Student: One phenylalanine on a target helix has three binder side chains gathered around it. The target is tRNA-specific adenosine deaminase from Escherichia coli O6:H1: MSEVEFSHEYWMRHAMTLAKRAWDEREVPVGAVLVHNNRVIGEGWNRPIGRHDPTAHAEIMALRQGGLVMQNYRLIDATLYVTLEPCVMCAGAMIHSRIGRVVFGARDAKTGAAGSLMDVLHHPGMNHRVEITEGILADECAALLSDFFRMRRQEIKAQKKAQSSTD

The starting design is an 82-residue minibinder: SLSDREEDEFLDALDKFADKMDPYFDYYFLNDFLDAGGNQTIDMIEELLRFIDRYEYLMDDEDRELARQLRRYLRKMRRARQ

Predicted structure:
Amino acid sequence: MSEVEFSHEYWMRHAMTLAKRAWDEREVPVGAVLVHNNRVIGEGWNRPIGRHDPTAHAEIMALRQGGLVMQNYRLIDATLYVTLEPCVMCAGAMIHSRIGRVVFGARDAKTGAAGSLMDVLHHPGMNHRVEITEGILADECAALLSDFFRMRRQEIKAQKKAQSSTD
Amino acid sequence: SLSDREEDEFLDALDKFADKMDPYFDYYFLNDFLDAGGNQTIDMIEELLRFIDRYEYLMDDEDRELARQLRRYLRKMRRARQ
């Protein structure tokens, strides 16, 4: 067999490169990649500020692209990789899209809907079950978020000092 | 509103507080607050004050001192905007 299925870590590293695009735009650095049959069918990164769109999360962007590629909003047997535990909005979108699995990196204690704040994906009333794999590159994914906010705080302090010295 | 020294002290306190409370922050709120860069609305200021109140039970003495410092500046910022 010449076709080797890539690991969860492989795809999570791809999602992390997308998270860095959000970082460069000063958006919360979350990235997502949607995979079907060992192939990328969707990519996303956070853009709610730049798009003026409260739904512009990495997962939603990736799912929208997957729907266009597959010509179907039902994305059967797809796996979504995301660097941060999905919120309730994105968990709902995953259920509607009928993806097979979500793989996430870091937990989100405040808003995570795949086990932290609540578990939307495995609520017994849902008409579809999305399998969960968590903790793939978790420390690296968590560090990206912490590093981003540290950078943002330092960047703002430096900008303030520069403004004061030019007055 | 805040003087240059007070703003520097506020940003330092926020930096230390956010670093300690990192797992409990809403990342999107924190980024919005930072992105406003001194133009925080009363609503944003009140959201951070509510966060401090909501999670005070998790704070040790050092965290509570940072929270006290932050509240002082946040209330001054709010008064200036009223």
């Amino acid at each position: 067999m010449s076709e080797v299925e890539f690991s969860h870590e492989y795809w999570m590293r791809h999602a992390m490169t997308l998270a860095k695009r959000a970082w460069d735009e000063r958006e919360v650095p979350v990235g997502a990649v949607l995979v079907h049959n060992n192939r990328v069918i969707g990519e996303g990164w956070n853009r709610p500020i730049g798009r003026h769109d409260p739904t512009a999360h990495a997962e939603i962007m990736a799912l929208r692209q997957g729907g266009l590629v597959m010509q179907n909003y039902r994305l059967i047997d797809a796996t979504l990789y995301v660097t941060l535990e999905p919120c309730v909005m994105c968990a709902g979108a995953m259920i509607h899209s009928r993806i097979g699995r979500v793989v996430f990196g870091a937990r989100d204690a405040k808003t995570g809907a795949a086990g932290s704040l609540m578990d939307v994906l495995h609520h017994p009333g849902m008409n579809h079950r999305v399998e969960i794999t968590e903790g793939i590159l978790a420390d690296e994914c968590a560090a990206l978020l912490s590093d981003f906010f540290r950078m943002r705080r330092q960047e703002i302090k430096a900008q303030k000092k520069a403004q004061s010295s030019t007055d | 509103s805040l003087s240059d020294r007070e703003e520097d002290e506020f940003l330092d306190a926020l930096d230390k507080f956010a670093d300690k409370m990192d797992p409990y922050f809403d990342y999107y709120f924190l980024n919005d607050f930072l992105d406003a860069g001194g133009n925080q609305t009363i609503d944003m200021i009140e959201e951070l004050l509510r966060f401090i109140d909501r999670y005070e039970y998790l704070m040790d003495d050092e965290d509570r001192e940072l929270a006290r410092q932050l509240r002082r500046y946040l209330r001054k910022m709010r008064r200036a905007r009223q």

Tutor: That is the target's F149, on a helix rich in arginine and lysine. Every structure we discuss, and every gain or loss in binding, is computed rather than measured. Each step mutates the best binder so far, the parent sequence, and is compared with it.

Student: The first step is Y24F+Y28D+N31Y+R54Q. On binder helix 2, Y28 lies against target V28, P48 and H57 and hydrogen-bonds to N46, while N31 meets target V28, F148, F149 and the R26 backbone. Binder Y24 and R54 sit near target K110.

Tutor: Predicted binding is reduced, and the binder cannot be placed reliably. Tyrosine may be too bulky for position 31, but any of the four mutations could be responsible.

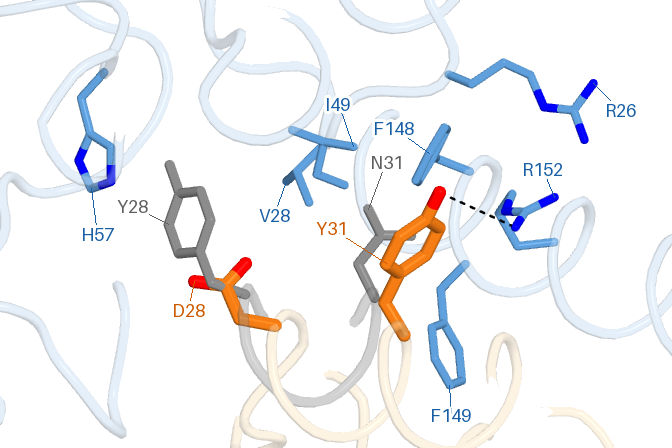
N31Y and Y28D are shown near target V28, H57 and F149, with old side chains gray, new ones orange and target residues blue. These views use one predicted model apiece and draw its polar contacts as dashes; the discussion ignores those that don't recur across predictions.

Student: What about P23I+N31E? P23 only grazes target A109 and K110, and N31 hydrogen-bonds to the target's R26 backbone.

Tutor: It is a poorer predicted binder, again with an uncertain pose. Perhaps glutamate fits badly because it lacks asparagine's hydrogen-bond donor.

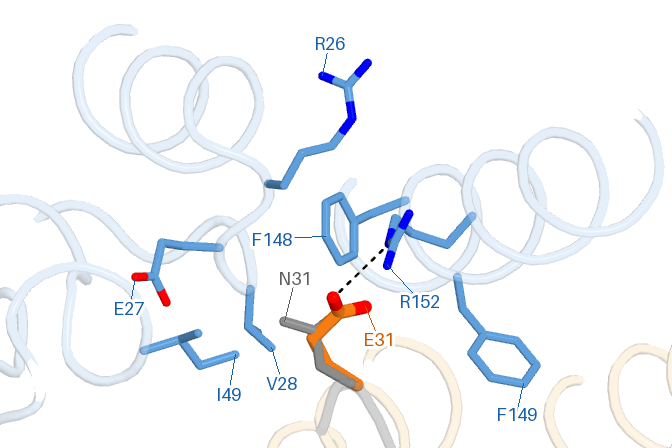
N31E is shown among target R26, V28, F148 and F149.

Student: And E7Q+D15E+N31M+L34A? Besides N31, this changes E7 and D15, salt-bridged to target K160 and R153 respectively, and L34, which rests on target R153 and I156.

Tutor: Predicted affinity decreases, so the start remains the parent sequence. No dependable pose explains it, though methionine lacks the amide and alanine offers less packing surface.

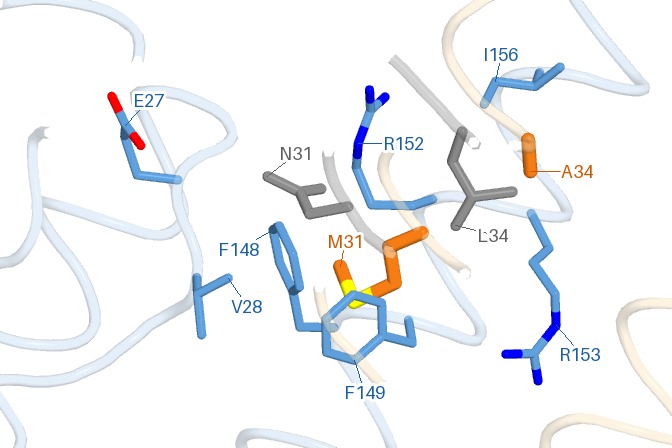
N31M and L34A are overlaid on the parent's pose near target F149, R153 and I156.

Student: F51Q+R54E changes binder helix 3. F51 has no steady target contact, and R54 sits beside the target's similarly charged K110.

Tutor: This is expected to enhance affinity greatly, and both mutations are carried forward. E54 forms a salt bridge with K110, while Q51 makes no lasting contact. Turning repulsion into attraction is the likely reason, although R54E is not tested alone.

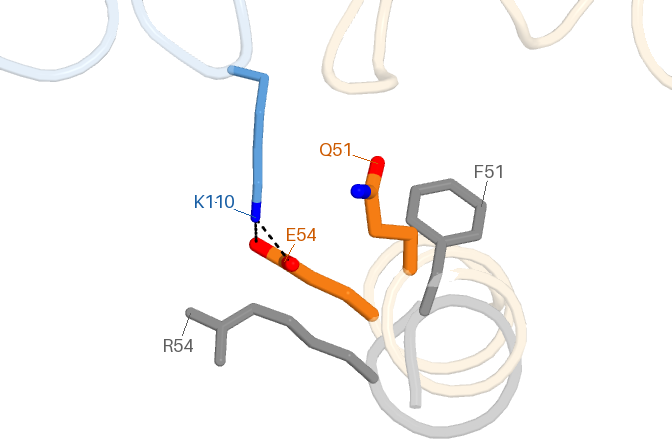
R54E and F51Q are shown with target K110.

Student: Next is E7Q+A18L, on helix 1. E7 lies against target K160, and A18 just reaches target R153.

Tutor: Predicted binding is improved, and the pair joins the parent sequence. Q7 stays against K160, and L18 packs against R153. Arginine has a hydrocarbon stem, which leucine probably covers better than alanine.

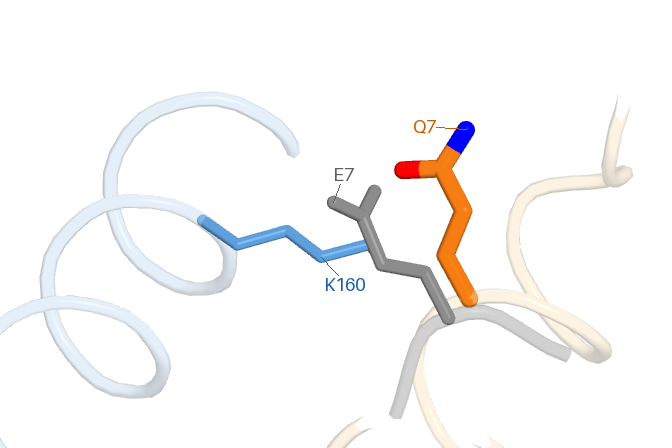
E7Q is shown beside target K160.

Student: What of D12N+L18A? D12 salt-bridges to target K157, and L18 covers target R153.

Tutor: It is predicted to be strongly deleterious. N12 makes only a hydrogen bond to K157, and binder D15 loses one to target Q154. A18 still touches R153, but lost charge and a smaller surface may both matter.

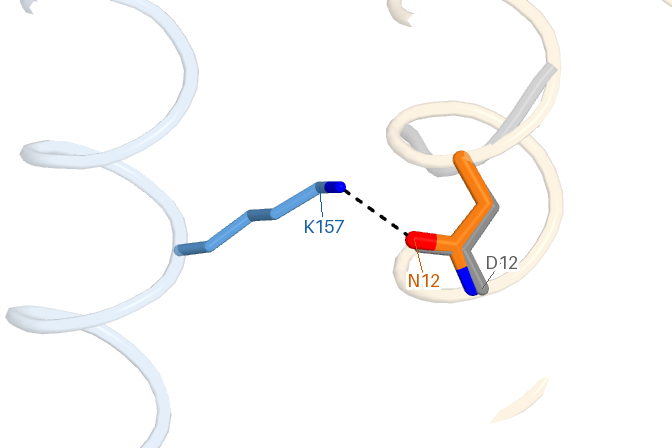
D12N is shown beside target K157.

Student: Then comes D22E+Y28Q+D35T+G38F. D22 hydrogen-bonds to target S146, Y28 spans target V28, N46, P48 and H57, and D35 pairs with target R152. G38, in a loop, has no stable partner.

Tutor: Predicted affinity increases, and all four are kept. E22 lies against target S146 and F149 and salt-bridges to R153. Q28 retains V28 and the N46 hydrogen bond, T35 hydrogen-bonds to R152, and F38 finds no steady contact. Glutamate's longer reach plausibly helps, but the credit cannot be divided.

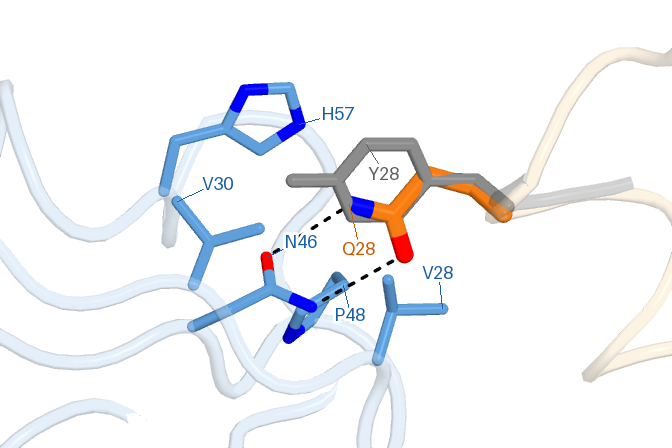
Y28Q is shown with target V28, N46, P48 and H57.

Student: How does L14A+D19V fare? L14 brushes target R153, and D19 salt-bridges to target R150 and R153.

Tutor: It is a much poorer predicted binder. A14 loses touch, V19 only skims R153, and binder D4 and Q7 let go of target K160. Removing an acid between two arginines is probably costly.

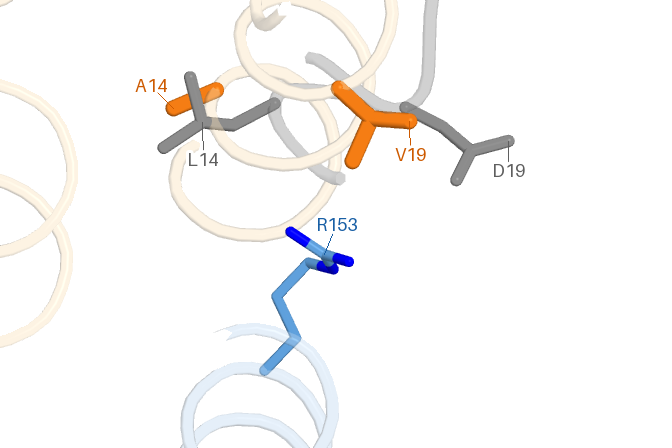
D19V and L14A are shown near target R153, with the parent overlaid on the new pose.

Student: Consider D4K+F25Y+Y27W+Y55F. D4 bonds with target K160 and S164, and Y27 nestles among target V28, L84, D108, L145 and F149. Y55 leans on target K110, which F25 grazes.

Tutor: Predicted binding is sharply reduced. W27 keeps only V28 and F149, and K4 only S164. Y25 brushes D108 and K110, and F55 loses its contact. Tryptophan may not fit tyrosine's pocket, and lysine may be repelled by K160.

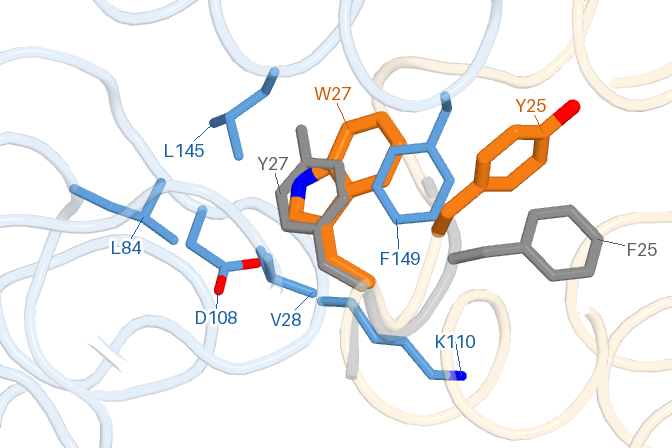
Y27W and F25Y are shown with target V28, L84, D108, K110, L145 and F149.

Student: What about L18S+Q28L? L18 rests on target R153, while Q28 touches target V28 and hydrogen-bonds to N46.

Tutor: The pair is expected to reduce affinity greatly. S18 hardly reaches R153, and L28 meets target V28 and H57 without the N46 bond. Hydrophobic and polar groups seem better suited to their previous places.

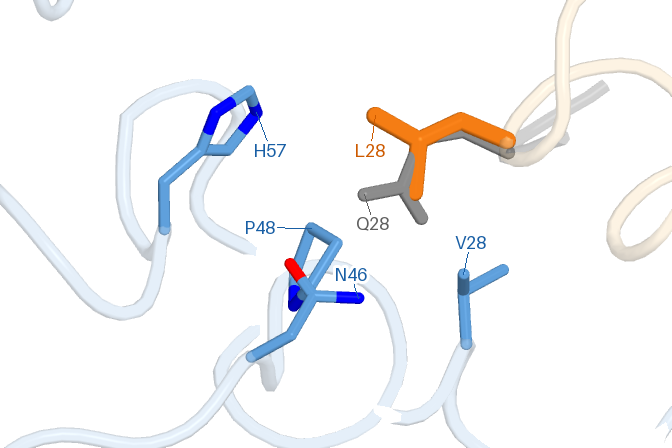
Q28L is shown with target V28, N46, P48 and H57.

Student: And A13L+L18A+E22D+E54R? A13 has no regular partner, L18 and E22 both engage target R153, and E54 pairs with target K110.

Tutor: Predicted affinity decreases steeply. A18 only grazes R153, D22 only grazes target S146, and R54 again sets a positive charge beside K110. L13 stays off the interface, so the three reversions are the likelier cause.

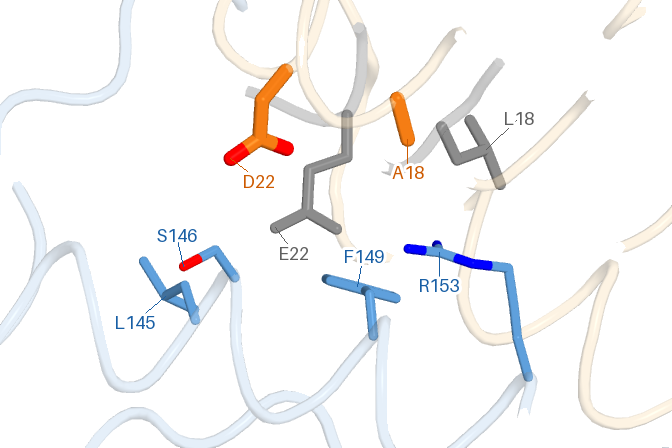
E22D and L18A are shown near target S146, F149 and R153.

Student: L11Y+L14Y adds rings to helix 1. L11 sits against target I156, K157 and K160, and L14 lightly touches target R153.

Tutor: That is predicted to be deleterious. Y14 gains packing against R153, but Y11 keeps only I156 and K157, and binder D4 loses its bond to target S164. The larger rings may shift the helix.

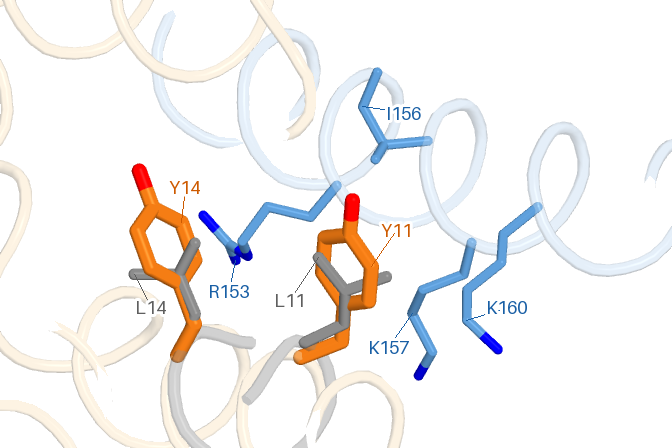
L11Y and L14Y are shown with target R153, I156, K157 and K160.

Student: What happens with D26I+Y55M? D26, in a binder loop, contacts target T111, and Y55 contacts target K110.

Tutor: Predicted binding is greatly reduced, with no trustworthy pose to show why. Aspartate often supports turns, so isoleucine might disturb the loop.

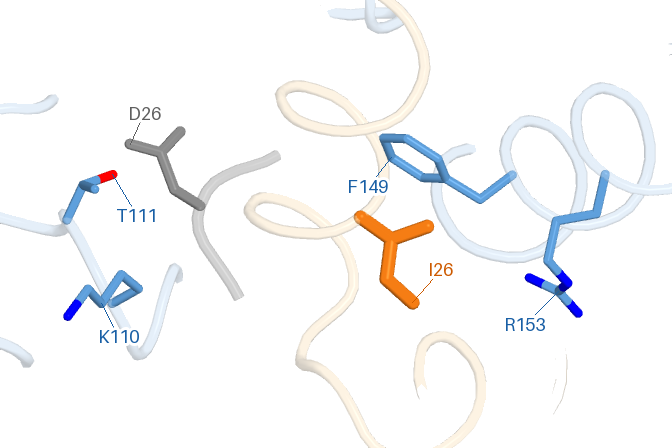
D26I is overlaid on the parent's pose near target K110 and T111.

Student: Take L14W+Q28T+L30K+N31Y. L14 skims target R153, Q28 bonds to target N46, and L30 and N31 touch target F149. N31 also hydrogen-bonds to target R26 and R152.

Tutor: This is a far poorer predicted binder, and its placement is uncertain. Charge and bulk beside F149 may be unwelcome. Every N31 replacement accompanies a predicted loss, though always alongside other mutations.

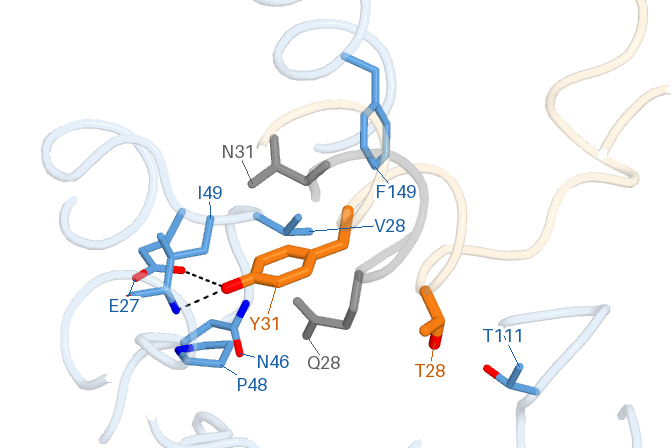
N31Y and Q28T are shown near target V28, N46 and F149.

Student: And L11V+E22D+Y27L+L30A? L11 spans target I156, K157 and K160. E22, Y27 and L30 surround target F149, with E22 also reaching R153 and Y27 filling its pocket.

Tutor: Predicted affinity decreases greatly. V11 keeps only K157, D22 only a hydrogen bond to target S146, and L27 only target L145 and F149. A30 still touches F149, but four smaller side chains probably leave the interface underfilled.

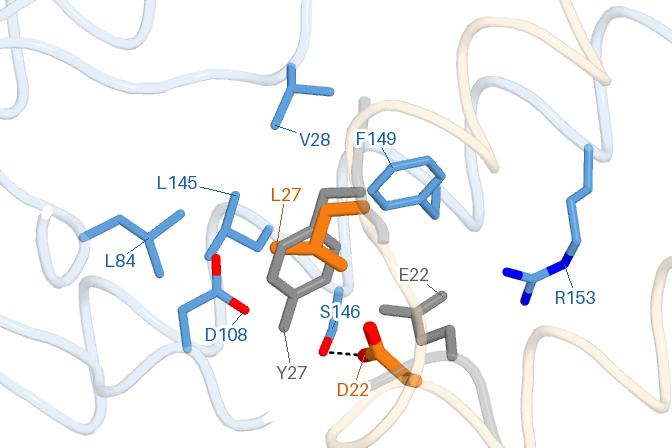
Y27L and E22D are shown with target V28, L84, L145, S146, F149 and R153.

Student: Which design is best overall?

Tutor: The one carrying E7Q+A18L+D22E+Y28Q+D35T+G38F+F51Q+R54E, a far better predicted binder than the start: SLSDREQDEFLDALDKFLDKMEPYFDYQFLNDFLTAGFNQTIDMIEELLRQIDEYEYLMDDEDRELARQLRRYLRKMRRARQ

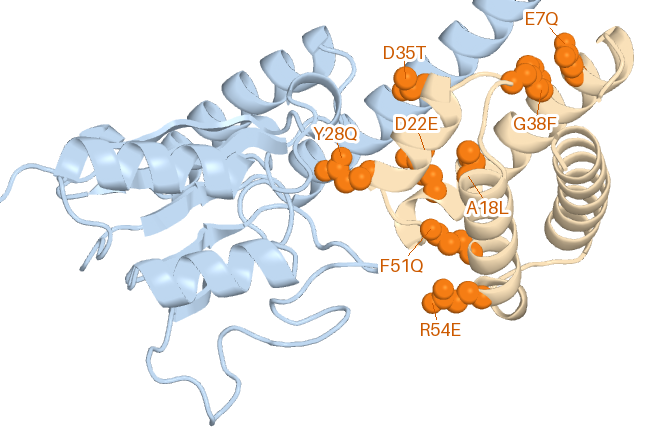
The whole final complex is shown with the target pale blue, the binder pale orange and side chains that differ from the start as orange spheres.

Student: So what does this target want from a binder?

Tutor: Mutations come in groups here, so individual preferences are inferred. The predictions favor acids facing the target's basic helix, at binder positions 4, 12, 15, 19 and 22, with glutamate's reach at 22, plus E54 opposite target K110. They favor leucines at 11, 18, 30 and 34 for packing along that helix, and tyrosine at 27 in the pocket beside target F149. Amides at 28 and 31 supply hydrogen bonds to target N46 and the R26 backbone. They disfavor positive charge near target K110 or K160, smaller packing residues, and larger rings at binder positions 11, 27 or 31.